# Nanobody variants against an archaeal Rieske domain-containing protein

The target is a Rieske domain-containing protein from Archaea: MPLFRVARKDEIPIGRGKQFRISGKDIAVFNVNGNYYATEAYCRHQDAPLADGTLYGEVVECFMHRWHYNVKDGRLLDHIKGVRLETYRVEVRGDEIYVEL

The starting nanobody, numbered sequentially rather than by an antibody scheme: EVQLVESGGGLVQAGGSLRLSCAASGFTGISIVMGWYRQAPGKQRVVVASINRHGNTYYSNSVKGRFTISRDNAKNTVYLQMNSLKPEDTAVYYCAKRVLYYTGGEYSVEGYWGQGTQVTVSS

In silico complex, binder last:
Amino acid sequence: MPLFRVARKDEIPIGRGKQFRISGKDIAVFNVNGNYYATEAYCRHQDAPLADGTLYGEVVECFMHRWHYNVKDGRLLDHIKGVRLETYRVEVRGDEIYVEL
Amino acid sequence: EVQLVESGGGLVQAGGSLRLSCAASGFTGISIVMGWYRQAPGKQRVVVASINRHGNTYYSNSVKGRFTISRDNAKNTVYLQMNSLKPEDTAVYYCAKRVLYYTGGEYSVEGYWGQGTQVTVSS
Repeated sequence: MPLFRVARKDEIPIGRGKQFRISGKDIAVFNVNGNYYATEAYCRHQDAPLADGTLYGEVVECFMHRWHYNVKDGRLLDHIKGVRLETYRVEVRGDEIYVEL
Repeated sequence: EVQLVESGGGLVQAGGSLRLSCAASGFTGISIVMGWYRQAPGKQRVVVASINRHGNTYYSNSVKGRFTISRDNAKNTVYLQMNSLKPEDTAVYYCAKRVLYYTGGEYSVEGYWGQGTQVTVSS
């Protein structure tokens, strides 16, 4: 699967996420203490943008209905089984973030 | 033993105000969300307002501009100031809390509910 350049590292501060549209997909990229993780952009409940959510370490909280996902593997952490975000491999090359779609 | 204790409900005329309180005790994990949900007879329980650990608030569209959520971290208490009350605000109001745990190398989130307090708004 091809790698797409998304952003420079400094565009996504530690503890923050940012949404990107790459190759017709909306994705969210999160900076967790200098490590970058990529997920599909929208909460599975009602499509709220996850990049606008609050990070507690590797846990992102959707602002609308307060669903919580682990950004590393996409798992919903609240008490609902079987909900998982799509995740994408991230590769950092120098100061540039790439995502495999 | 974990507890959420609501108070402040009651009967009020339309246009009036009430203030709900929810005191939390006994929790050991990281409190990440507290908030208020309501359930009218025959309806599903729906979010009214919430506040997260950083102080970010959410309000449903039906209460924006009329209700204000706030908290007192020293008392582990969250408040809902309800102004300009309407008959359609009549419901049982539930305090809710979400707690983040880290156990066995895994993060989890647990949700907790109070017993509810009745709010009745007469026309």

All structures and binding changes here are computational predictions, not laboratory observations.

## Round 1: His54→Asn + Ser108→Ile

The binder's His54, in CDR2, rests on target Thr54, while Ser108 in CDR3 has no stable partner. The pair is predicted to boost binding and becomes the incumbent. Asn54 only grazes target Thr54 and Ile108 finds no lasting contact, so the contacts leave the gain unexplained.

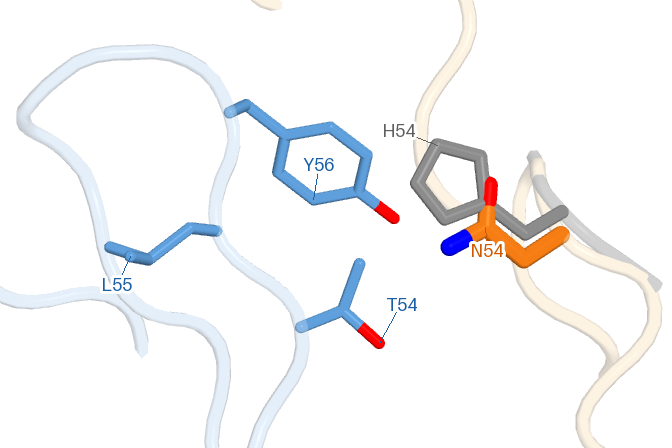
His54→Asn near target Thr54 and Tyr56, with the old side chain gray, the new one orange and target residues blue. Only one of the repeated predictions is pictured each time, with dashes for its possible hydrogen bonds; some don't hold up in repeat predictions, and the text doesn't count them.

## Round 2: Ser50→His + Ile51→Ser

In CDR2, Ser50 hydrogen-bonds to target Arg66, which Ile51 just brushes. These edits are predicted to diminish binding sharply, and the incumbent stays. His50 keeps the bond and adds packing, but Ser51 loses touch, binder Tyr58 leaves target Met64, and binder Arg98 loses a hydrogen bond to target His79. A bulkier residue 50 or a less hydrophobic residue 51 may shift the fit.

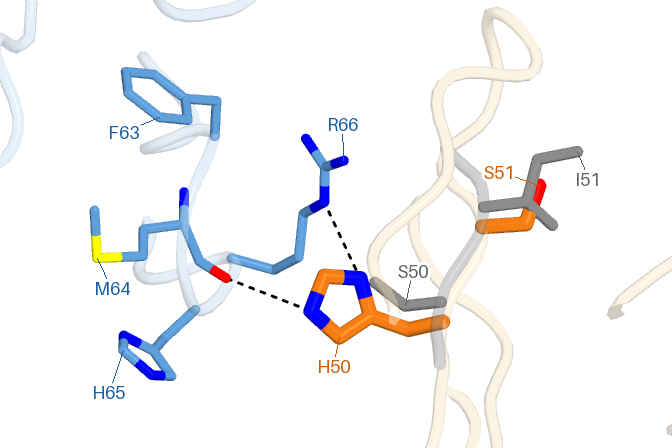
Ser50→His + Ile51→Ser beside target Met64 and Arg66.

## Round 3: Ile32→Gln + Val109→Ile

Ile32 in CDR1 lies against target Tyr56 and His68, with a backbone hydrogen bond to that tyrosine. Val109 in CDR3 meets target His68, Leu77 and Asp78. Predicted binding is greatly diminished, so neither edit is kept. The variant cannot be placed reliably; added polarity or bulk may disturb the packing around target His68.

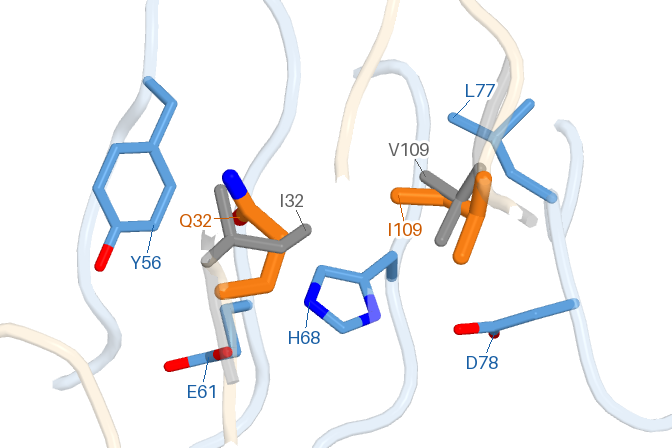
Ile32→Gln + Val109→Ile with target Tyr56, His68 and Leu77.

## Round 4: Asn52→Trp + Asn54→Asp

CDR2's Asn52 hydrogen-bonds to target Thr54 and Glu61, and Asn54 skims the same threonine. The change is predicted to diminish binding severely and is dropped. No dependable pose emerges. Tryptophan probably cannot reproduce the small amide's bonds, and aspartate may be repelled by target Glu61.

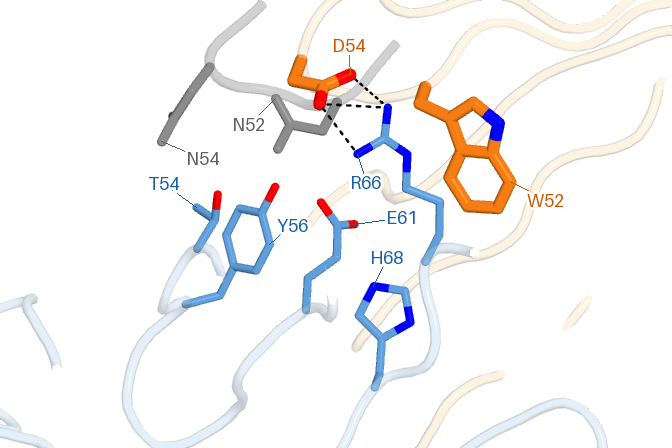
Asn52→Trp + Asn54→Asp near target Thr54 and Glu61.

## Round 5: Ser50→Lys + Ile51→Leu

Binder Ser50 and Ile51 both meet target Arg66, through a hydrogen bond and a light touch respectively. The incumbent holds, as the pair is predicted to diminish binding steeply. The bound arrangement is uncertain, but a long, positive lysine would plausibly clash with the arginine in both size and charge.

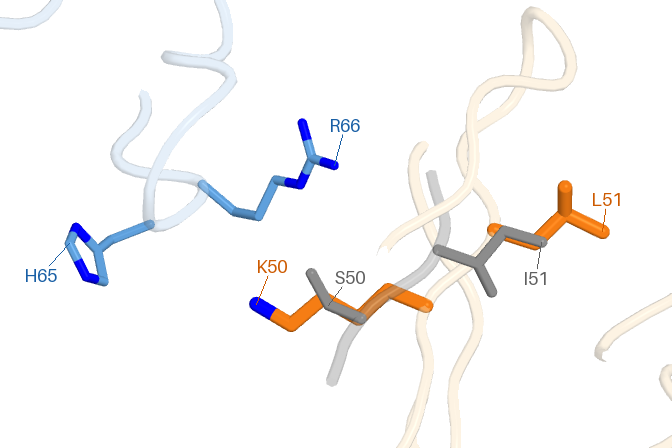
Ser50→Lys + Ile51→Leu beside target His65 and Arg66.

## Round 6: Ser31→Asn + Arg98→Lys

Ser31 in CDR1 makes no persistent contact. Arg98 in CDR3 forms a salt bridge with target Asp78, and both packs against and hydrogen-bonds to target His79. Together the edits are predicted to boost binding, and both carry forward.

Lys98 keeps the salt bridge and trades the histidine contacts for a hydrogen bond to the backbone of target Arg66, while Asn31 remains unengaged. Lysine's compact charged tip may suit this spot, though the credit cannot be divided between the edits.

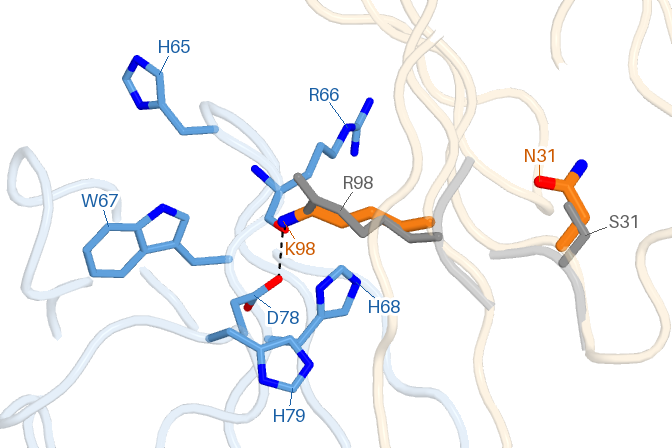
Ser31→Asn + Arg98→Lys with target Arg66, Asp78 and His79.

## Round 7: Arg53→Asp + Thr57→Ser

Within CDR2, Arg53 leans on target Tyr56 and Thr57 grazes target Arg66. This variant is predicted to diminish binding and is set aside. Both contacts survive, so they offer no clear explanation; perhaps a short carboxylate is a poorer partner than arginine for an aromatic ring.

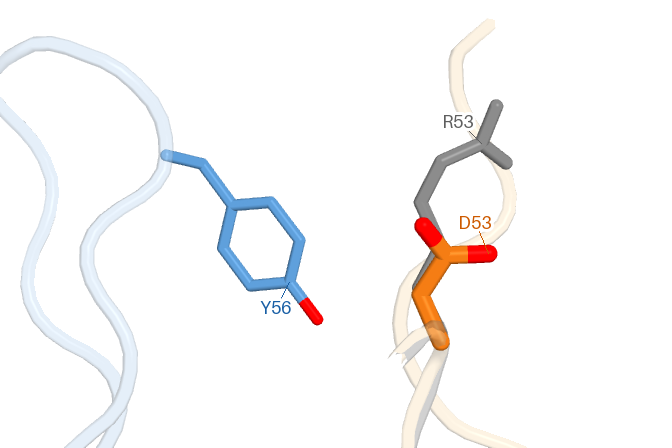
Arg53→Asp next to target Tyr56.

## Round 8: Lys98→Met + Tyr107→His

Binder Lys98 links target Asp78 and the Arg66 backbone, while Tyr107 in CDR3 covers target Glu58 and Val59. Binding is predicted to diminish greatly, leaving the incumbent in place. No trustworthy pose results. Methionine has roughly lysine's reach but cannot form a salt bridge, and histidine offers less packing surface than tyrosine; either could matter.

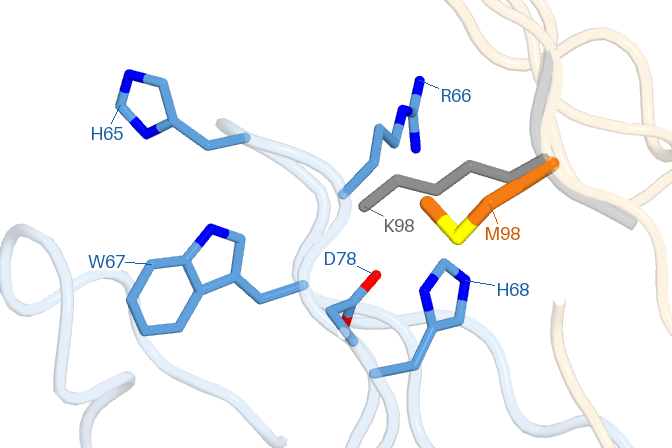
Lys98→Met overlaid on the incumbent's pose, near target Arg66 and Asp78.

## Round 9: Arg53→Lys + Lys98→Asp

Binder Arg53 contacts target Tyr56, and binder Lys98 pairs with target Asp78. The edits are predicted to diminish binding drastically and are discarded. The geometry is unresolved, but charge reversal is the likelier cause, since it puts an acid where the target presents another.

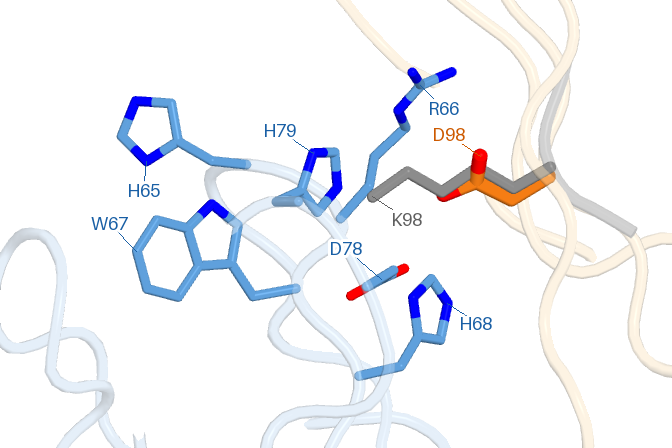
Lys98→Asp with target Arg66, Asp78 and His79.

## Round 10: Asn54→Gln + Glu106→Met

In the incumbent, Asn54 lightly touches target Thr54, and Glu106 in CDR3 only just reaches target Arg75. The prediction is for strongly diminished binding, so both residues stay as they were. Gln54 packs against the threonine, but Met106 has no stable contact and binder Asn56 loses a hydrogen bond to target Arg66. Losing that bond or the negative charge may outweigh the extra packing.

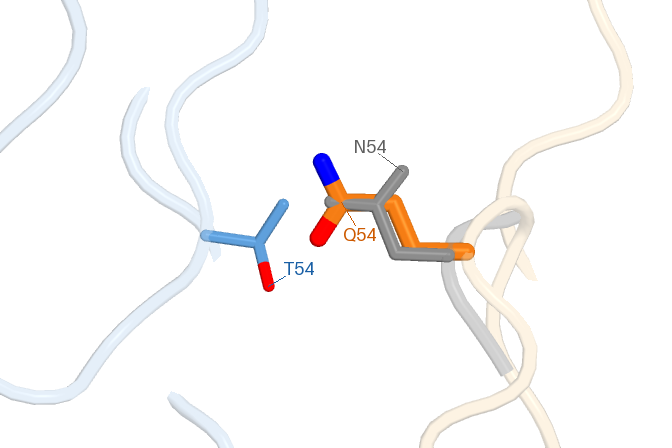
Asn54→Gln beside target Thr54.

## Round 11: Leu100→Arg + Glu106→Leu

CDR3's Leu100 sits against target Tyr56, with binder Glu106 at the edge of target Arg75. Replacing them is predicted to diminish binding heavily, and the incumbent remains. The variant has no convincing placement. Adding charge at a hydrophobic contact, or removing it near the target's arginine, could be responsible.

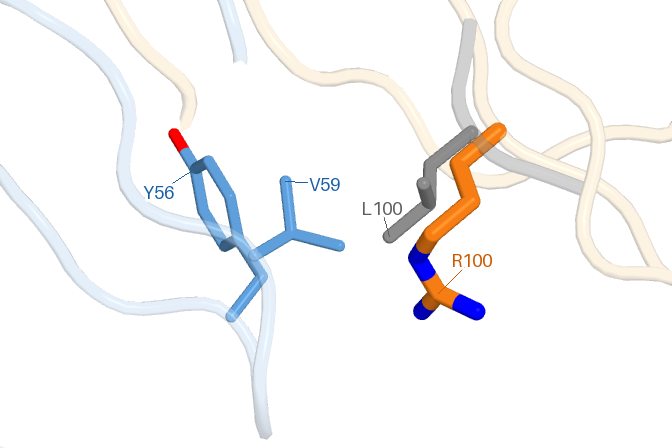
Leu100→Arg superimposed on the incumbent's pose, with target Tyr56 and Val59.

## Round 12: Ser50→Tyr + Asn52→Asp

Binder Ser50 hydrogen-bonds to target Arg66; binder Asn52 rests on that arginine and bonds to target Thr54 and Glu61. Predicted to diminish binding sharply, this pair goes no further. Its pose is uncertain. Tyrosine may crowd the arginine, while aspartate gives up the amide's hydrogen-bond donor and would face a like charge on target Glu61.

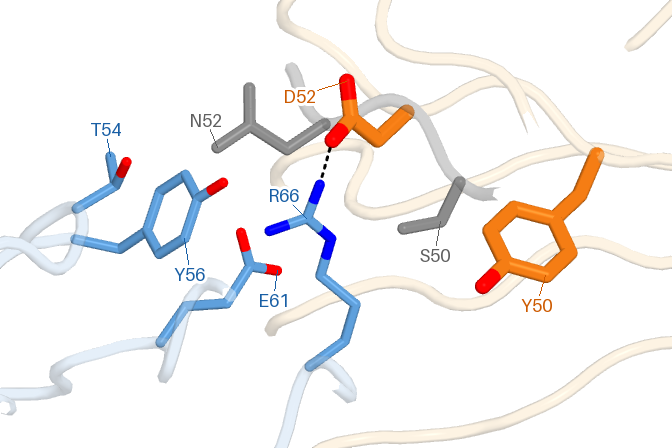
Ser50→Tyr + Asn52→Asp among target Thr54, Glu61 and Arg66.

## Round 13: Asn56→Tyr + Tyr58→Trp

In CDR2, Asn56 bonds to target Arg66 through both backbone and side chain, and Tyr58 lies on target Met64. The substitutions are predicted to diminish binding and are not retained. Trp58 spreads across target Phe63 and Met64, but the binder's new Tyr56 keeps only the backbone bond. Broader aromatic contact may not repay the lost polar one.

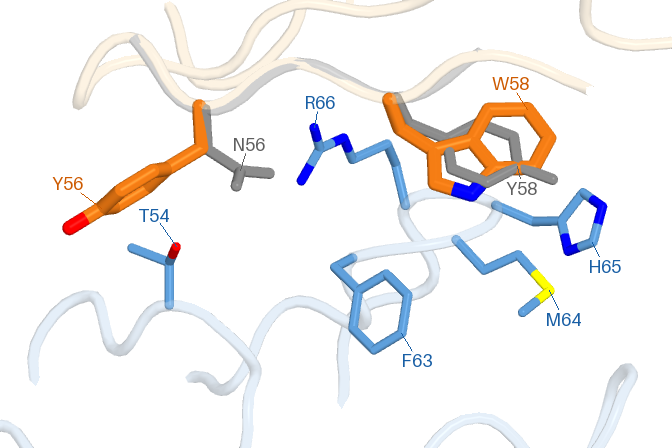
Asn56→Tyr + Tyr58→Trp with target Phe63, Met64 and Arg66.

## Round 14: Asn52→Gln + Lys98→Gly

Binder Asn52 bridges target Thr54 and Glu61, while binder Lys98 engages target Asp78 and the Arg66 backbone. Predicted binding diminishes by a wide margin, and the incumbent stands. No reliable complex is obtained. Glutamine may carry the amide past its partners, and glycine removes the charged side chain while possibly loosening CDR3.

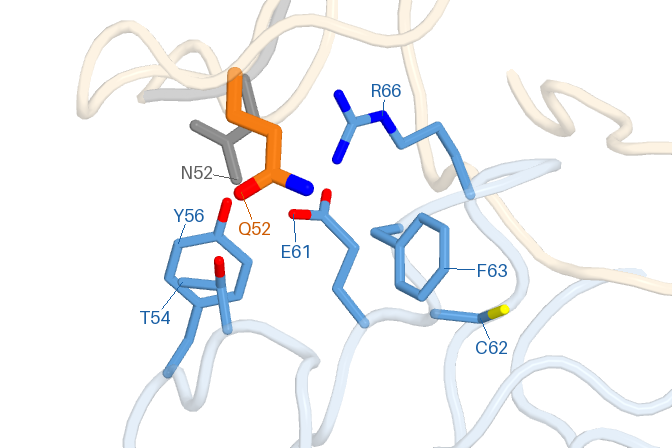
Asn52→Gln placed on the incumbent's pose, near target Thr54, Glu61 and Arg66.

## Round 15: Lys98→Arg + Glu106→Ser

Binder Lys98 bonds to target Asp78 and the Arg66 backbone, and binder Glu106 brushes target Arg75. The combination is predicted to diminish binding greatly and is rejected. Arg98 makes the same bonds as lysine, whereas Ser106 has no lasting partner.

Earlier incumbents accommodate Arg98, so suspicion falls on losing Glu106, as in rounds 10 and 11. Its charge may matter more than its faint contact suggests, although no round isolates it.

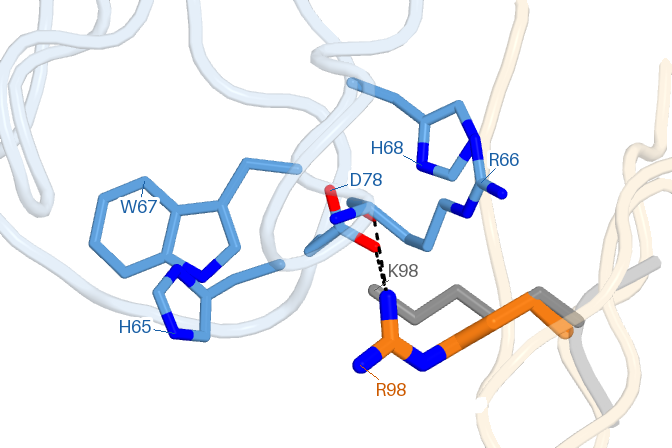
Lys98→Arg beside target Arg66 and Asp78.

## Round 16: Leu100→Ile + Ile108→Tyr

In CDR3, Leu100 touches target Tyr56, and Ile108 has no consistent contact. These edits are predicted to boost binding, giving a new incumbent. Ile100 packs against target Val59 instead, while Tyr108 still lacks a steady partner. Isoleucine's branching may fit this surface better, or tyrosine may influence the loop's shape.

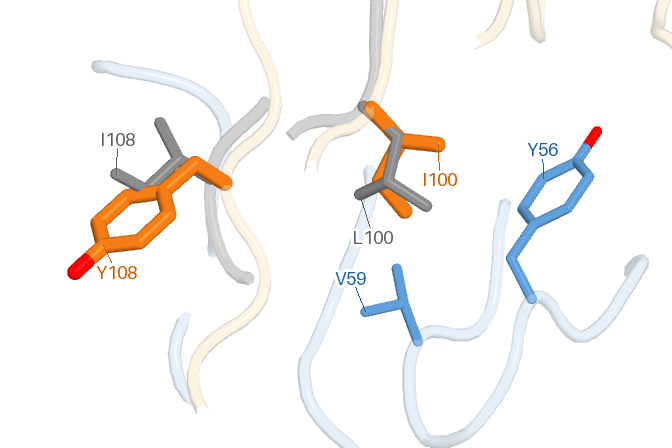
Leu100→Ile + Ile108→Tyr with target Tyr56 and Val59.

## Round 17: Val33→Ser + Val109→His

Val33 in CDR1 presses on target Arg66. Binder Val109 nestles against target His68 and Leu77, and its backbone bonds to target His79. The pair is predicted to diminish binding severely, so the incumbent is unchanged. No pose is dependable, but both edits make a small hydrophobic contact polar, which probably spoils the packing.

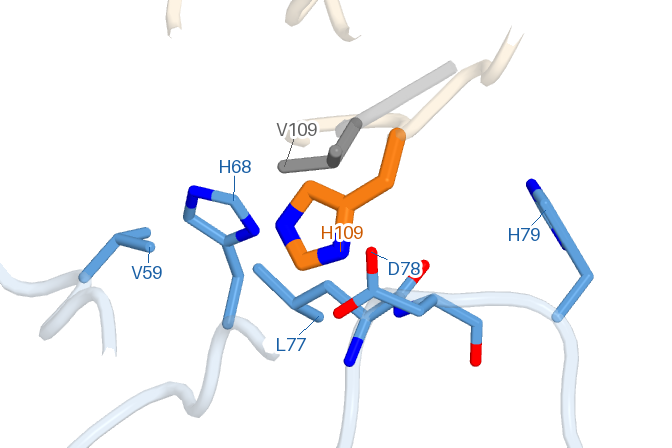
Val109→His overlaid on the incumbent's pose, with target Val59, His68 and Leu77.

## Round 18: Ile32→Phe + Val109→His

Binder Ile32 and Val109 both touch target His68, and also meet target Tyr56 and Leu77 respectively. Binding is predicted to diminish steeply, and neither edit is adopted. The variant's placement is uncertain, though rings may be too bulky here. Every variant altering Val109 fares badly, but always alongside a CDR1 edit.

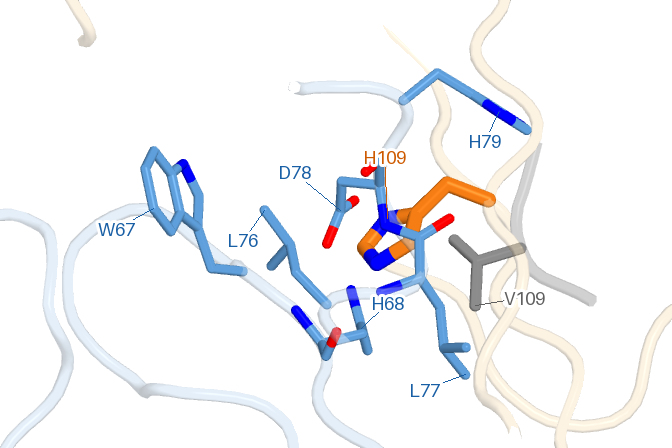
Val109→His set on the incumbent's pose, near target His68, Leu77 and His79.

## The best design and what the target wants

The best design carries Ser31→Asn + His54→Asn + Arg98→Lys + Leu100→Ile + Ser108→Tyr. Together these are predicted to boost binding greatly over the start, and the interface is modelled with confidence.

Its sequence: EVQLVESGGGLVQAGGSLRLSCAASGFTGINIVMGWYRQAPGKQRVVVASINRNGNTYYSNSVKGRFTISRDNAKNTVYLQMNSLKPEDTAVYYCAKKVIYYTGGEYYVEGYWGQGTQVTVSS

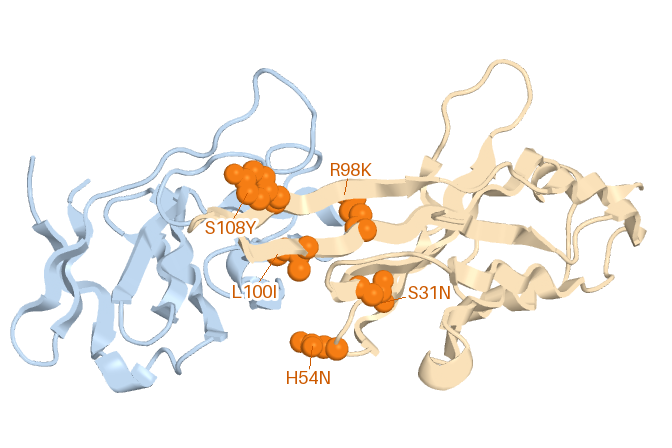
The final complex, with the target pale blue, the binder pale orange and side chains that differ from the start as orange spheres.

Because the edits come in pairs, preferences at single positions are inferences. The predictions favor compact polar side chains in CDR2: Ser50 and Asn56 to hydrogen-bond with target Arg66, and Asn52 to link target Thr54 and Glu61. In CDR3 they favor complementary charges, with a positive residue 98, lysine in the best design, facing target Asp78, and Glu106 forming a salt bridge with target Arg75. Binder Glu110 adds a hydrogen bond to target His79, though it is never varied.

For packing, the predictions favor modest, branched hydrophobic residues on the binder: Ile32 against target Tyr56 and His68, Val33 against target Arg66, Ile100 against target Val59, and Val109 against target His68 and Leu77. Larger binder side chains extend the contact, with Arg53 on target Tyr56, Tyr58 on target Met64, and Tyr107 on target Glu58 and Val59. The unvaried framework Val47 meets target His65. Binder Asn31, Asn54 and Tyr108 accompany predicted gains without a clear interface role.

The predictions disfavor enlarging binder positions 50, 52 and 56, introducing acids at 52 to 54, removing the charge at 98 or 106, and putting polar or bulkier residues at the small hydrophobic contacts. Extra packing does not appear to compensate when existing hydrogen bonds are lost.